The target was a MalT-like TPR region domain-containing protein from Alistipes: MAANDTENTSCYDEMLAEVQALYDAGRDLEASEHADKLLGKMERQGLNDSLLYSEAMRLFGMAQYRMENYPMADGALRFAFETRNALGMGGDAVGIGILQTLSEIAILRDQPVEAASLLTLISQIIENNRTTFYRIENLTDERLIYIFS

The starting design was a minibinder of 78 residues: DKTPQEKIKEYLLEFIRELGIVIKLLSNPNITDDDKKEAEEHYDKMVDILKKLAKYGIPDIVEKLKQVLRPLRAAIDR

This is the structural model for those sequences.
Amino acid sequence: MAANDTENTSCYDEMLAEVQALYDAGRDLEASEHADKLLGKMERQGLNDSLLYSEAMRLFGMAQYRMENYPMADGALRFAFETRNALGMGGDAVGIGILQTLSEIAILRDQPVEAASLLTLISQIIENNRTTFYRIENLTDERLIYIFS
Amino acid sequence: DKTPQEKIKEYLLEFIRELGIVIKLLSNPNITDDDKKEAEEHYDKMVDILKKLAKYGIPDIVEKLKQVLRPLRAAIDR
Repeated sequence: MAANDTENTSCYDEMLAEVQALYDAGRDLEASEHADKLLGKMERQGLNDSLLYSEAMRLFGMAQYRMENYPMADGALRFAFETRNALGMGGDAVGIGILQTLSEIAILRDQPVEAASLLTLISQIIENNRTTFYRIENLTDERLIYIFS
Repeated sequence: DKTPQEKIKEYLLEFIRELGIVIKLLSNPNITDDDKKEAEEHYDKMVDILKKLAKYGIPDIVEKLKQVLRPLRAAIDR
């Protein structure tokens, strides 16, 4: 049984692709149900910290978000982000996208201070990339001044 | 007529939507000059939204959103 499940882990990619296809088709309830089944299978295999698990959780959370199940979407997307971040991938386009959706959920849940904090985290991710680039180019103080108008 | 709280919510959601568009354009490794121009248009909408939000007595939120705009301006200018 355990060896058979290990030998079948390649099917998780196919199951995730089915979840993605249902989500892309706007079939949110089905996407959520298929994602939940996939998550359960991976949990029984101890794969809760994997990128594949994070991706299934993200799609589950996104489907829940479109169904306006905001507390569930929030929990799933936070887990997906935290897993991605633990893998060193929290600052990529998918991770930023999760933070953006979490900020929208915070607004829809009447938590605008939380939303602003999440948006600030996104800006820190973007600034870290810029800071690395500017170290190579030897920045000056005058290059840090911005004027809003 | 919408309440001030409803207007604030709508503006914040619009700000987040515009932010997502800017980030998506800037994350494209094959970004074109037309894409940069589009990103600037959406950035300008974010500035306009922030000016509107500044009138609602939410200075802590407005200050955080100003910090969001700084790295975006720099990234567009590249």

The site was a largely helical surface on which nonpolar target residues, including Ile107, Pro112, Val113, Leu119 and Ile126, lay among polar and charged ones. Helix 1 of the binder met it through Lys9, Leu12, Leu13, Phe15, Ile16 and Ile23, and helix 3 through Ile61, Lys64, Val68 and Pro71. All structures and binding effects described here were computed, and only experiments could confirm them.

The first variant, V68F, was predicted to be severely damaging. In the starting design, Val68 on helix 3 rested against the target's Leu119 and Ser123. With phenylalanine there, the binder could not be placed reliably on the target, which suggested that the aromatic ring was too large for the space between the helices. The starting design remained the running best.

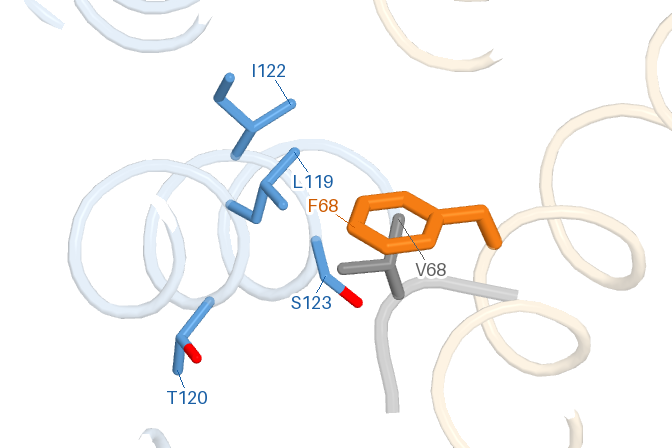
V68F beside target Leu119, Thr120, Ile122 and Ser123, with the old side chain in gray, the new one in orange and target residues in blue. Dashes in these pictures mark polar contacts in a single prediction; a bond that most other predictions lack is treated as absent in the text.

K51R, on helix 2, reduced predicted binding. The mutation preserved the positive charge, and neither lysine nor arginine made a lasting contact with the target. The binder settled in a different position, but no direct interaction explained the loss.

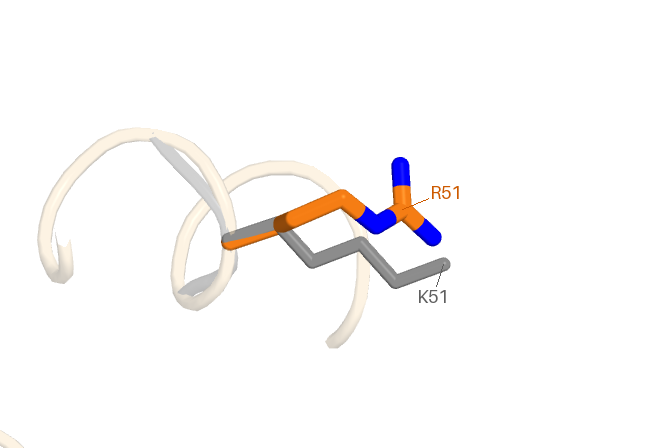
K51R, with the old binder superimposed on the new pose and no target residue near enough to draw.

A74Q was predicted to be tolerated. Ala74 on helix 3 only grazed the target's Arg130, and the longer, polar glutamine found no stable partner. With little lost and nothing gained, the mutation was not kept.

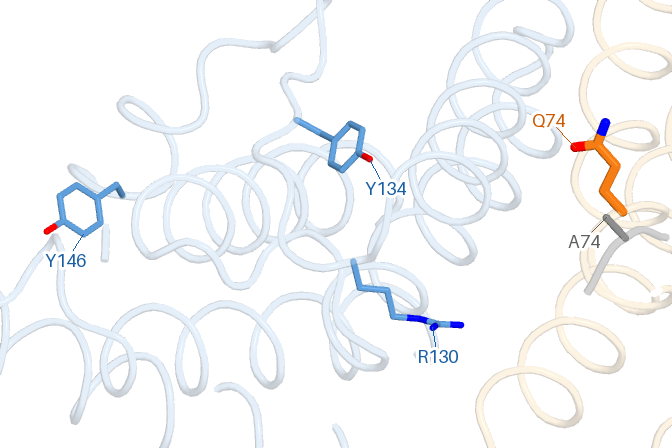
A74Q with target Arg130, Tyr134 and Tyr146.

L72A was predicted to diminish binding. Leu72 on helix 3 made marginal contact with the target's Ile126, and alanine did not maintain it. Even that light nonpolar contact may have been useful, or the leucine may have helped support the binder's own helices.

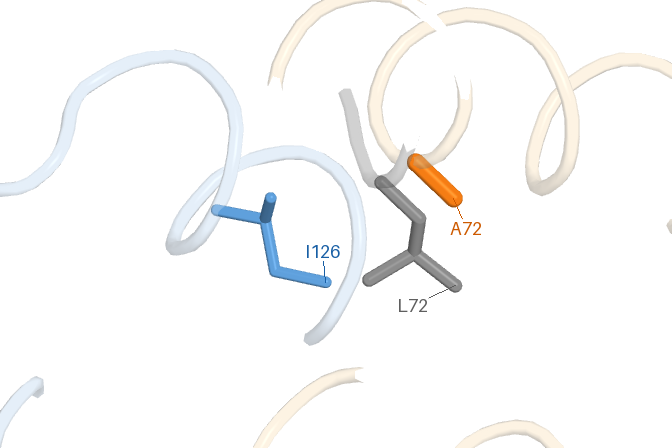
L72A with target Ile126.

Predicted binding fell sharply with I61G. Ile61 on helix 3 had covered the target's Pro112 and Val113, and the glycine variant gave no dependable model of the complex. Glycine offers no side chain to such a hydrophobic patch and also tends to destabilize helices, so either effect could have contributed.

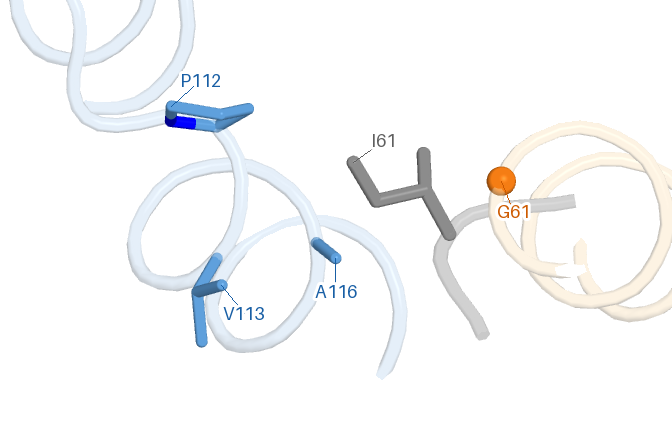
I61G with target Pro112, Val113 and Ala116.

L13Y was predicted to be highly damaging. From helix 1, Leu13 spanned the target's Glu104, Ile107 and Leu108, whereas tyrosine retained only Glu104. Binder Ile16 also lost its backbone hydrogen bond to target Gln100, and binder Ile23 parted from target Ile96. New contacts elsewhere, with the target's Pro112 and Thr120, did not compensate. The flat ring apparently fitted the two aliphatic target residues less well than leucine had.

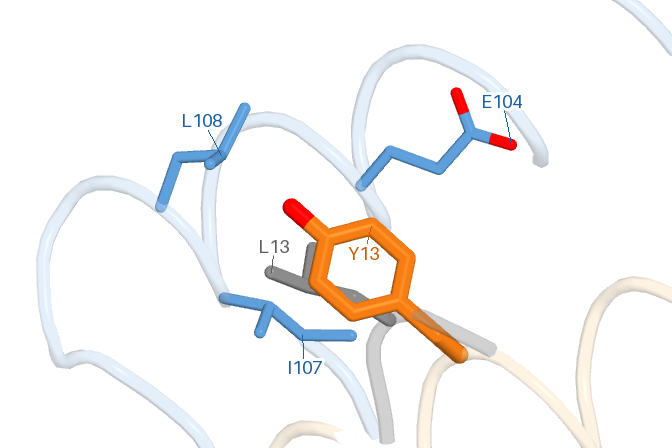
L13Y with target Glu104, Ile107 and Leu108.

With K64L, on helix 3, predicted binding was greatly reduced. Leucine preserved the lysine's contact with target Ala116 and reached target Thr120, as did binder Val68, but the backbone hydrogen bond between binder Ile16 and target Gln100 disappeared. The added packing was evidently not enough, perhaps because this position suited a flexible chain with a charged tip that could remain in water.

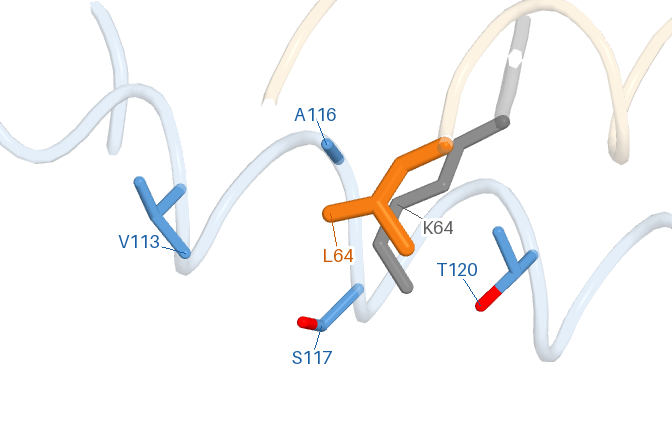
K64L with target Val113, Ala116, Ser117 and Thr120.

L69E was predicted to be damaging. Neither residue at this helix 3 position engaged the target consistently, so the contacts offered no explanation. One possibility was that a carboxylate disturbed nonpolar packing within the binder.

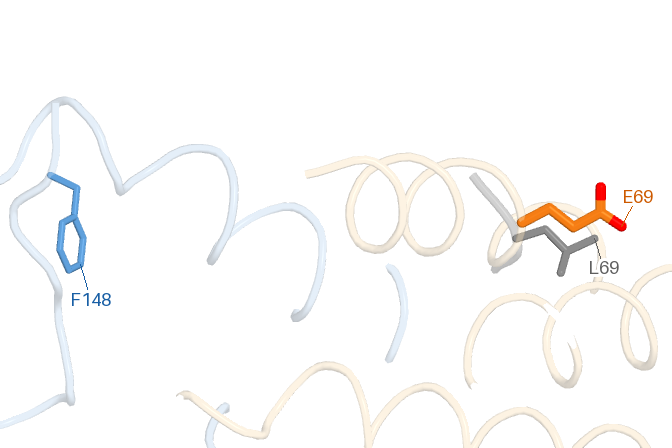
L69E with target Phe148.

K9Y strongly diminished predicted binding. Lys9 on helix 1 lay against the target's Ile107 and formed a salt bridge with its Asp110. Tyrosine still touched Ile107, added packing against target Asp110 and Pro112, and hydrogen-bonded to the aspartate, while the binder shifted on the site. A neutral hydroxyl seemed a poor replacement for the paired charges, even though the ring touched more residues.

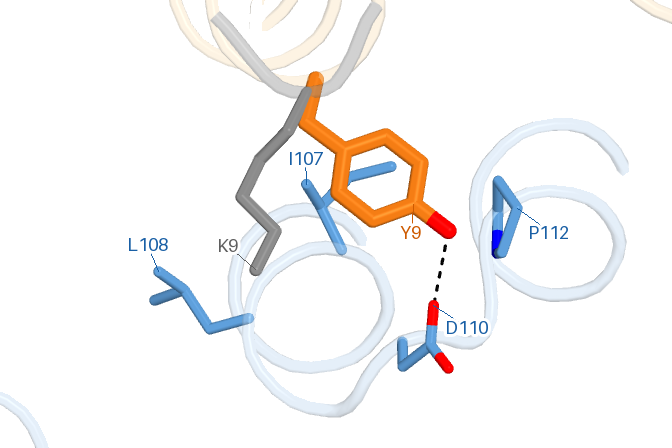
K9Y with target Ile107, Leu108, Asp110 and Pro112.

I16V was predicted to boost binding and became the running best. Ile16 on helix 1 had contacted the target's Gln100, Ser103, Glu104 and Leu119. Valine, shorter by one carbon, gave up Ser103 and the backbone hydrogen bond to Gln100 but retained the other packing. Meanwhile binder Leu12 reached target Pro112, and binder Lys64 and Val68 both reached target Thr120. The smaller residue may have let the two helices seat more comfortably. Those same additions had accompanied L13Y, however, so they did not by themselves ensure a gain.

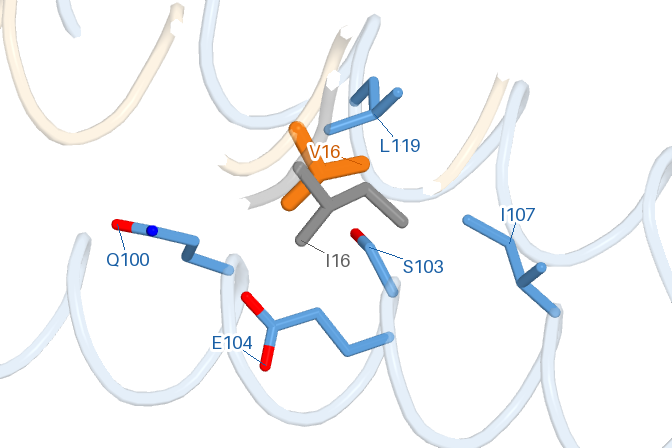
I16V with target Gln100, Ser103, Glu104, Ile107 and Leu119.

On this new background, I61K was predicted to be very damaging. Lysine abandoned the target's Pro112 and Val113, and the binder moved. Its Leu12 lost target Ile107 and Pro112, and its Phe15 lost target Leu119. In exchange, binder Val16 met target Ser103 and Ile107, and binder Arg17 formed a salt bridge with target Glu104. Together with the glycine result, this suggested that a nonpolar side chain at position 61 helped hold the whole interface in register.

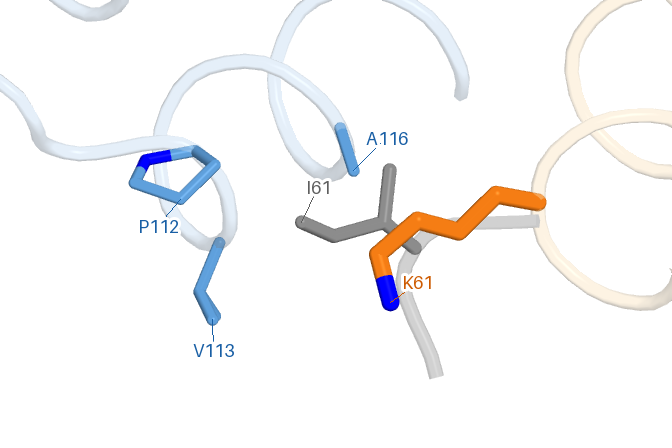
I61K with target Pro112, Val113 and Ala116.

A75V left predicted binding essentially unchanged. Near the end of helix 3, alanine had brushed the target's Tyr134, while valine leaned on its Arg130 instead. This exchange at the edge of the site brought no clear benefit and was not carried forward.

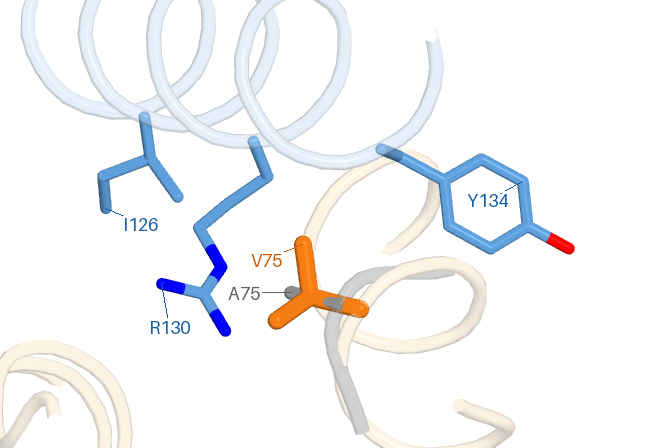
A75V with target Ile126, Arg130 and Tyr134.

I61V was predicted to be advantageous, and it joined I16V in the running best. Unlike glycine or lysine, valine preserved the packing against target Pro112 and Val113. Further along helix 3, Lys64 gained a hydrogen bond to target Ser117, while Val68 lost touch with target Ser123. The patch appeared to need a branched hydrocarbon, with the smaller one perhaps allowing a better fit of the helix.

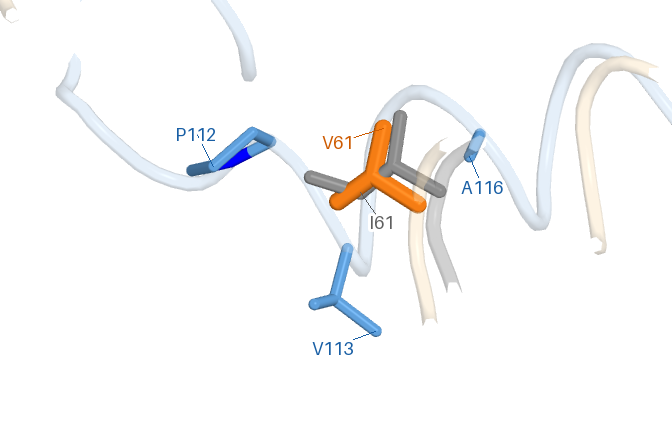
I61V with target Pro112, Val113 and Ala116.

Predicted binding was reduced by L65I. In the running best, Leu65 on helix 3 touched the target's Ala116, and isoleucine did the same, leaving the difference unexplained by contacts. Isoleucine branches closer to the backbone, which may have suited this part of the helix less well.

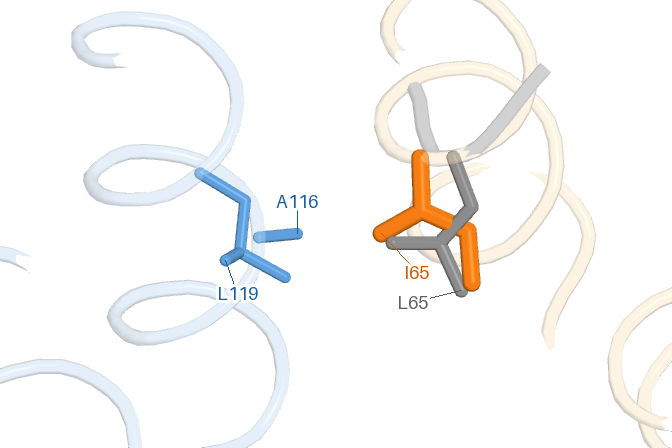
L65I with target Ala116 and Leu119, the old binder superimposed on the new pose.

N30H, in a binder loop, was predicted to be tolerated and was not retained. Neither asparagine nor histidine had a persistent partner on the target. The hydrogen bond from binder Lys64 to target Ser117 vanished without evident cost, suggesting that it contributed little.

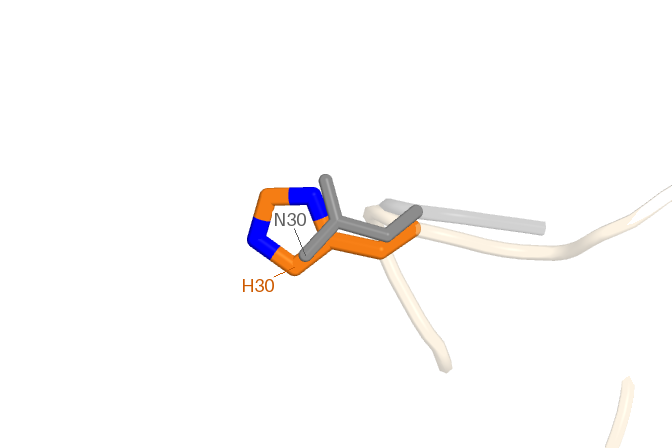
N30H, with no target residue close enough to be shown.

P71V improved predicted binding and was added to I16V and I61V in the running best. Pro71 on helix 3 had rested on the target's Ser123 and Glu127. Valine kept both and extended to target Ile126, while binder Val68 regained Ser123 and binder Lys64 lost its hydrogen bond to target Ser117. The new hydrophobic contact was a plausible source of the gain. Replacing proline also restored a backbone amide hydrogen, which may have made the helix more regular.

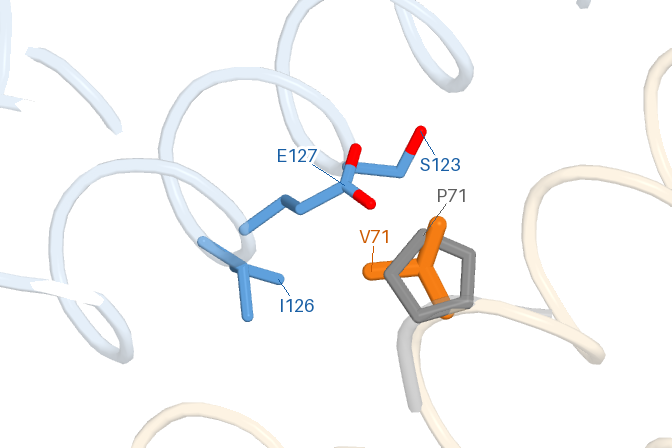
P71V with target Ser123, Ile126 and Glu127.

At the same position, V71R made no appreciable difference to predicted binding. Arginine gave up the target's Ile126 but lay along its Ser123, Gln124 and Glu127, with a hydrogen bond to the serine and a salt bridge to the glutamate. Binder Lys64 and Val68 both lost target Thr120. The polar gains seemed to balance the lost packing, and valine stayed in the running best.

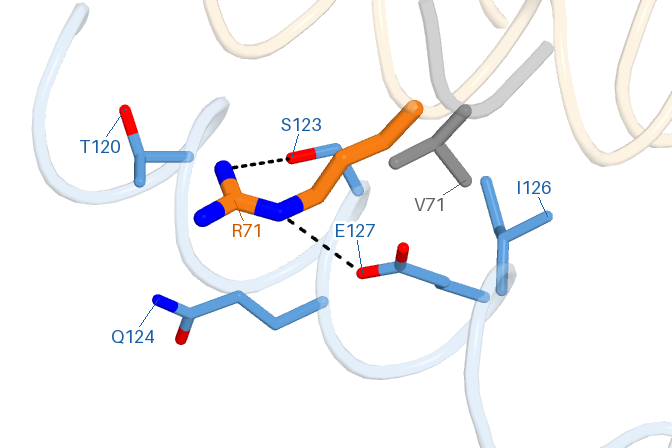
V71R with target Thr120, Ser123, Gln124, Ile126 and Glu127.

K64I was predicted to diminish binding greatly. Lys64 now contacted both Ala116 and Thr120 of the target, whereas isoleucine reached only Ala116. Its binder neighbours were affected too, Leu65 losing Ala116 and Val68 losing Thr120. Since leucine had also fared badly despite reaching Thr120, the preference probably reflected lysine's charge or unbranched shape more than any single contact.

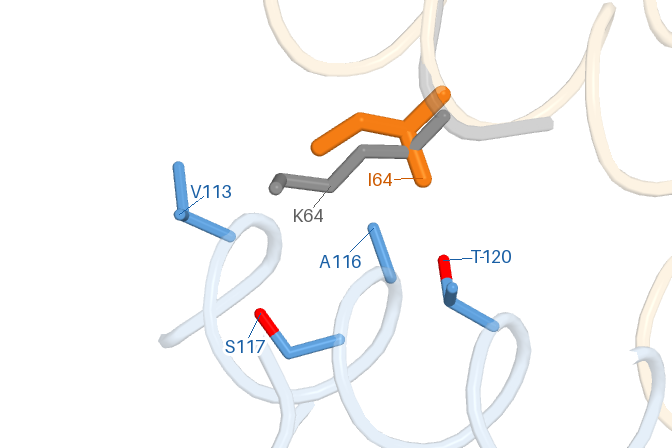
K64I with target Val113, Ala116, Ser117 and Thr120.

With L26M, predicted binding was about the same. Leu26 on helix 1 made a backbone hydrogen bond to the target's Arg130, while methionine had no lasting contact. That peripheral bond appeared dispensable, but the mutation offered no advantage and was not kept.

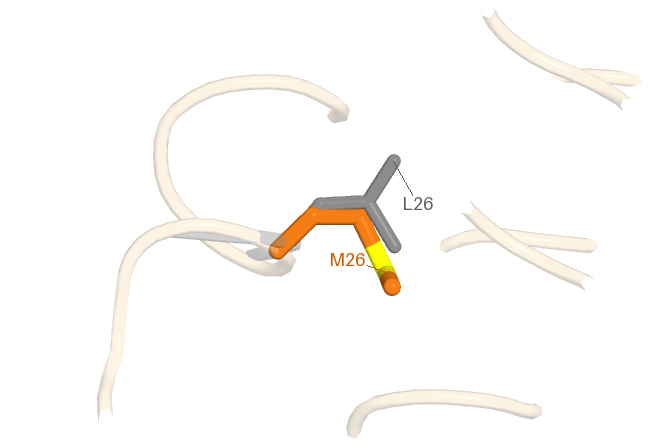
L26M, with no target residue within drawing range.

The best design overall combined I16V, I61V and P71V. Its interface was modelled with confidence, and its predicted binding was greatly improved over the start. Its sequence was: DKTPQEKIKEYLLEFVRELGIVIKLLSNPNITDDDKKEAEEHYDKMVDILKKLAKYGIPDVVEKLKQVLRVLRAAIDR

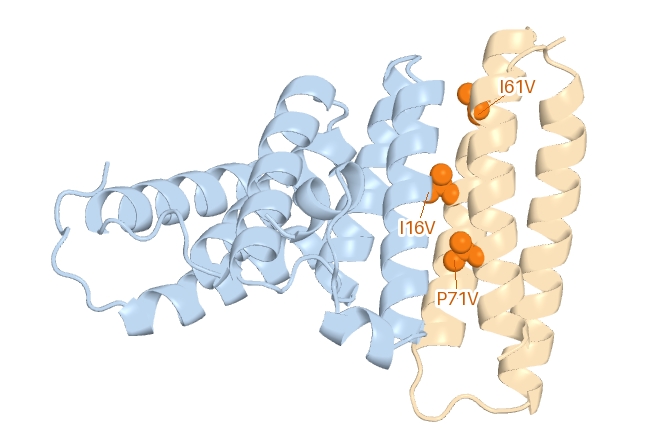
The final complex, with the target in pale blue, the binder in pale orange and the side chains changed by I16V, I61V and P71V as orange spheres.

Against this target, the predictions favored two helices presenting compact aliphatic side chains, together with two well-placed lysines. On helix 1, they favored Lys9 for its salt bridge with target Asp110, Leu13 against target Ile107 and Leu108, and valine over isoleucine at position 16, facing target Gln100, Glu104 and Leu119. Binder Leu12, Phe15 and Ile23 supplied further nonpolar packing, and binder Gln5 hydrogen-bonded to Asp110, although these positions were never varied.

On helix 3, the predictions favored valine at position 61 over target Pro112 and Val113, lysine at 64 alongside target Ala116 and Thr120, and leucine at 65. They also favored valine at 68 against target Leu119, Thr120 and Ser123. Position 71 accepted either valine, reaching target Ile126, or arginine, pairing with target Glu127. Binder Lys51, Leu69 and Leu72 were better than their tested replacements despite little or no target contact, while positions 26, 30, 74 and 75 tolerated the mutations tried. The changes most strongly disfavored by the predictions were aromatic rings at 9, 13 or 68, glycine or lysine at 61, and a branched hydrophobic residue in place of Lys64.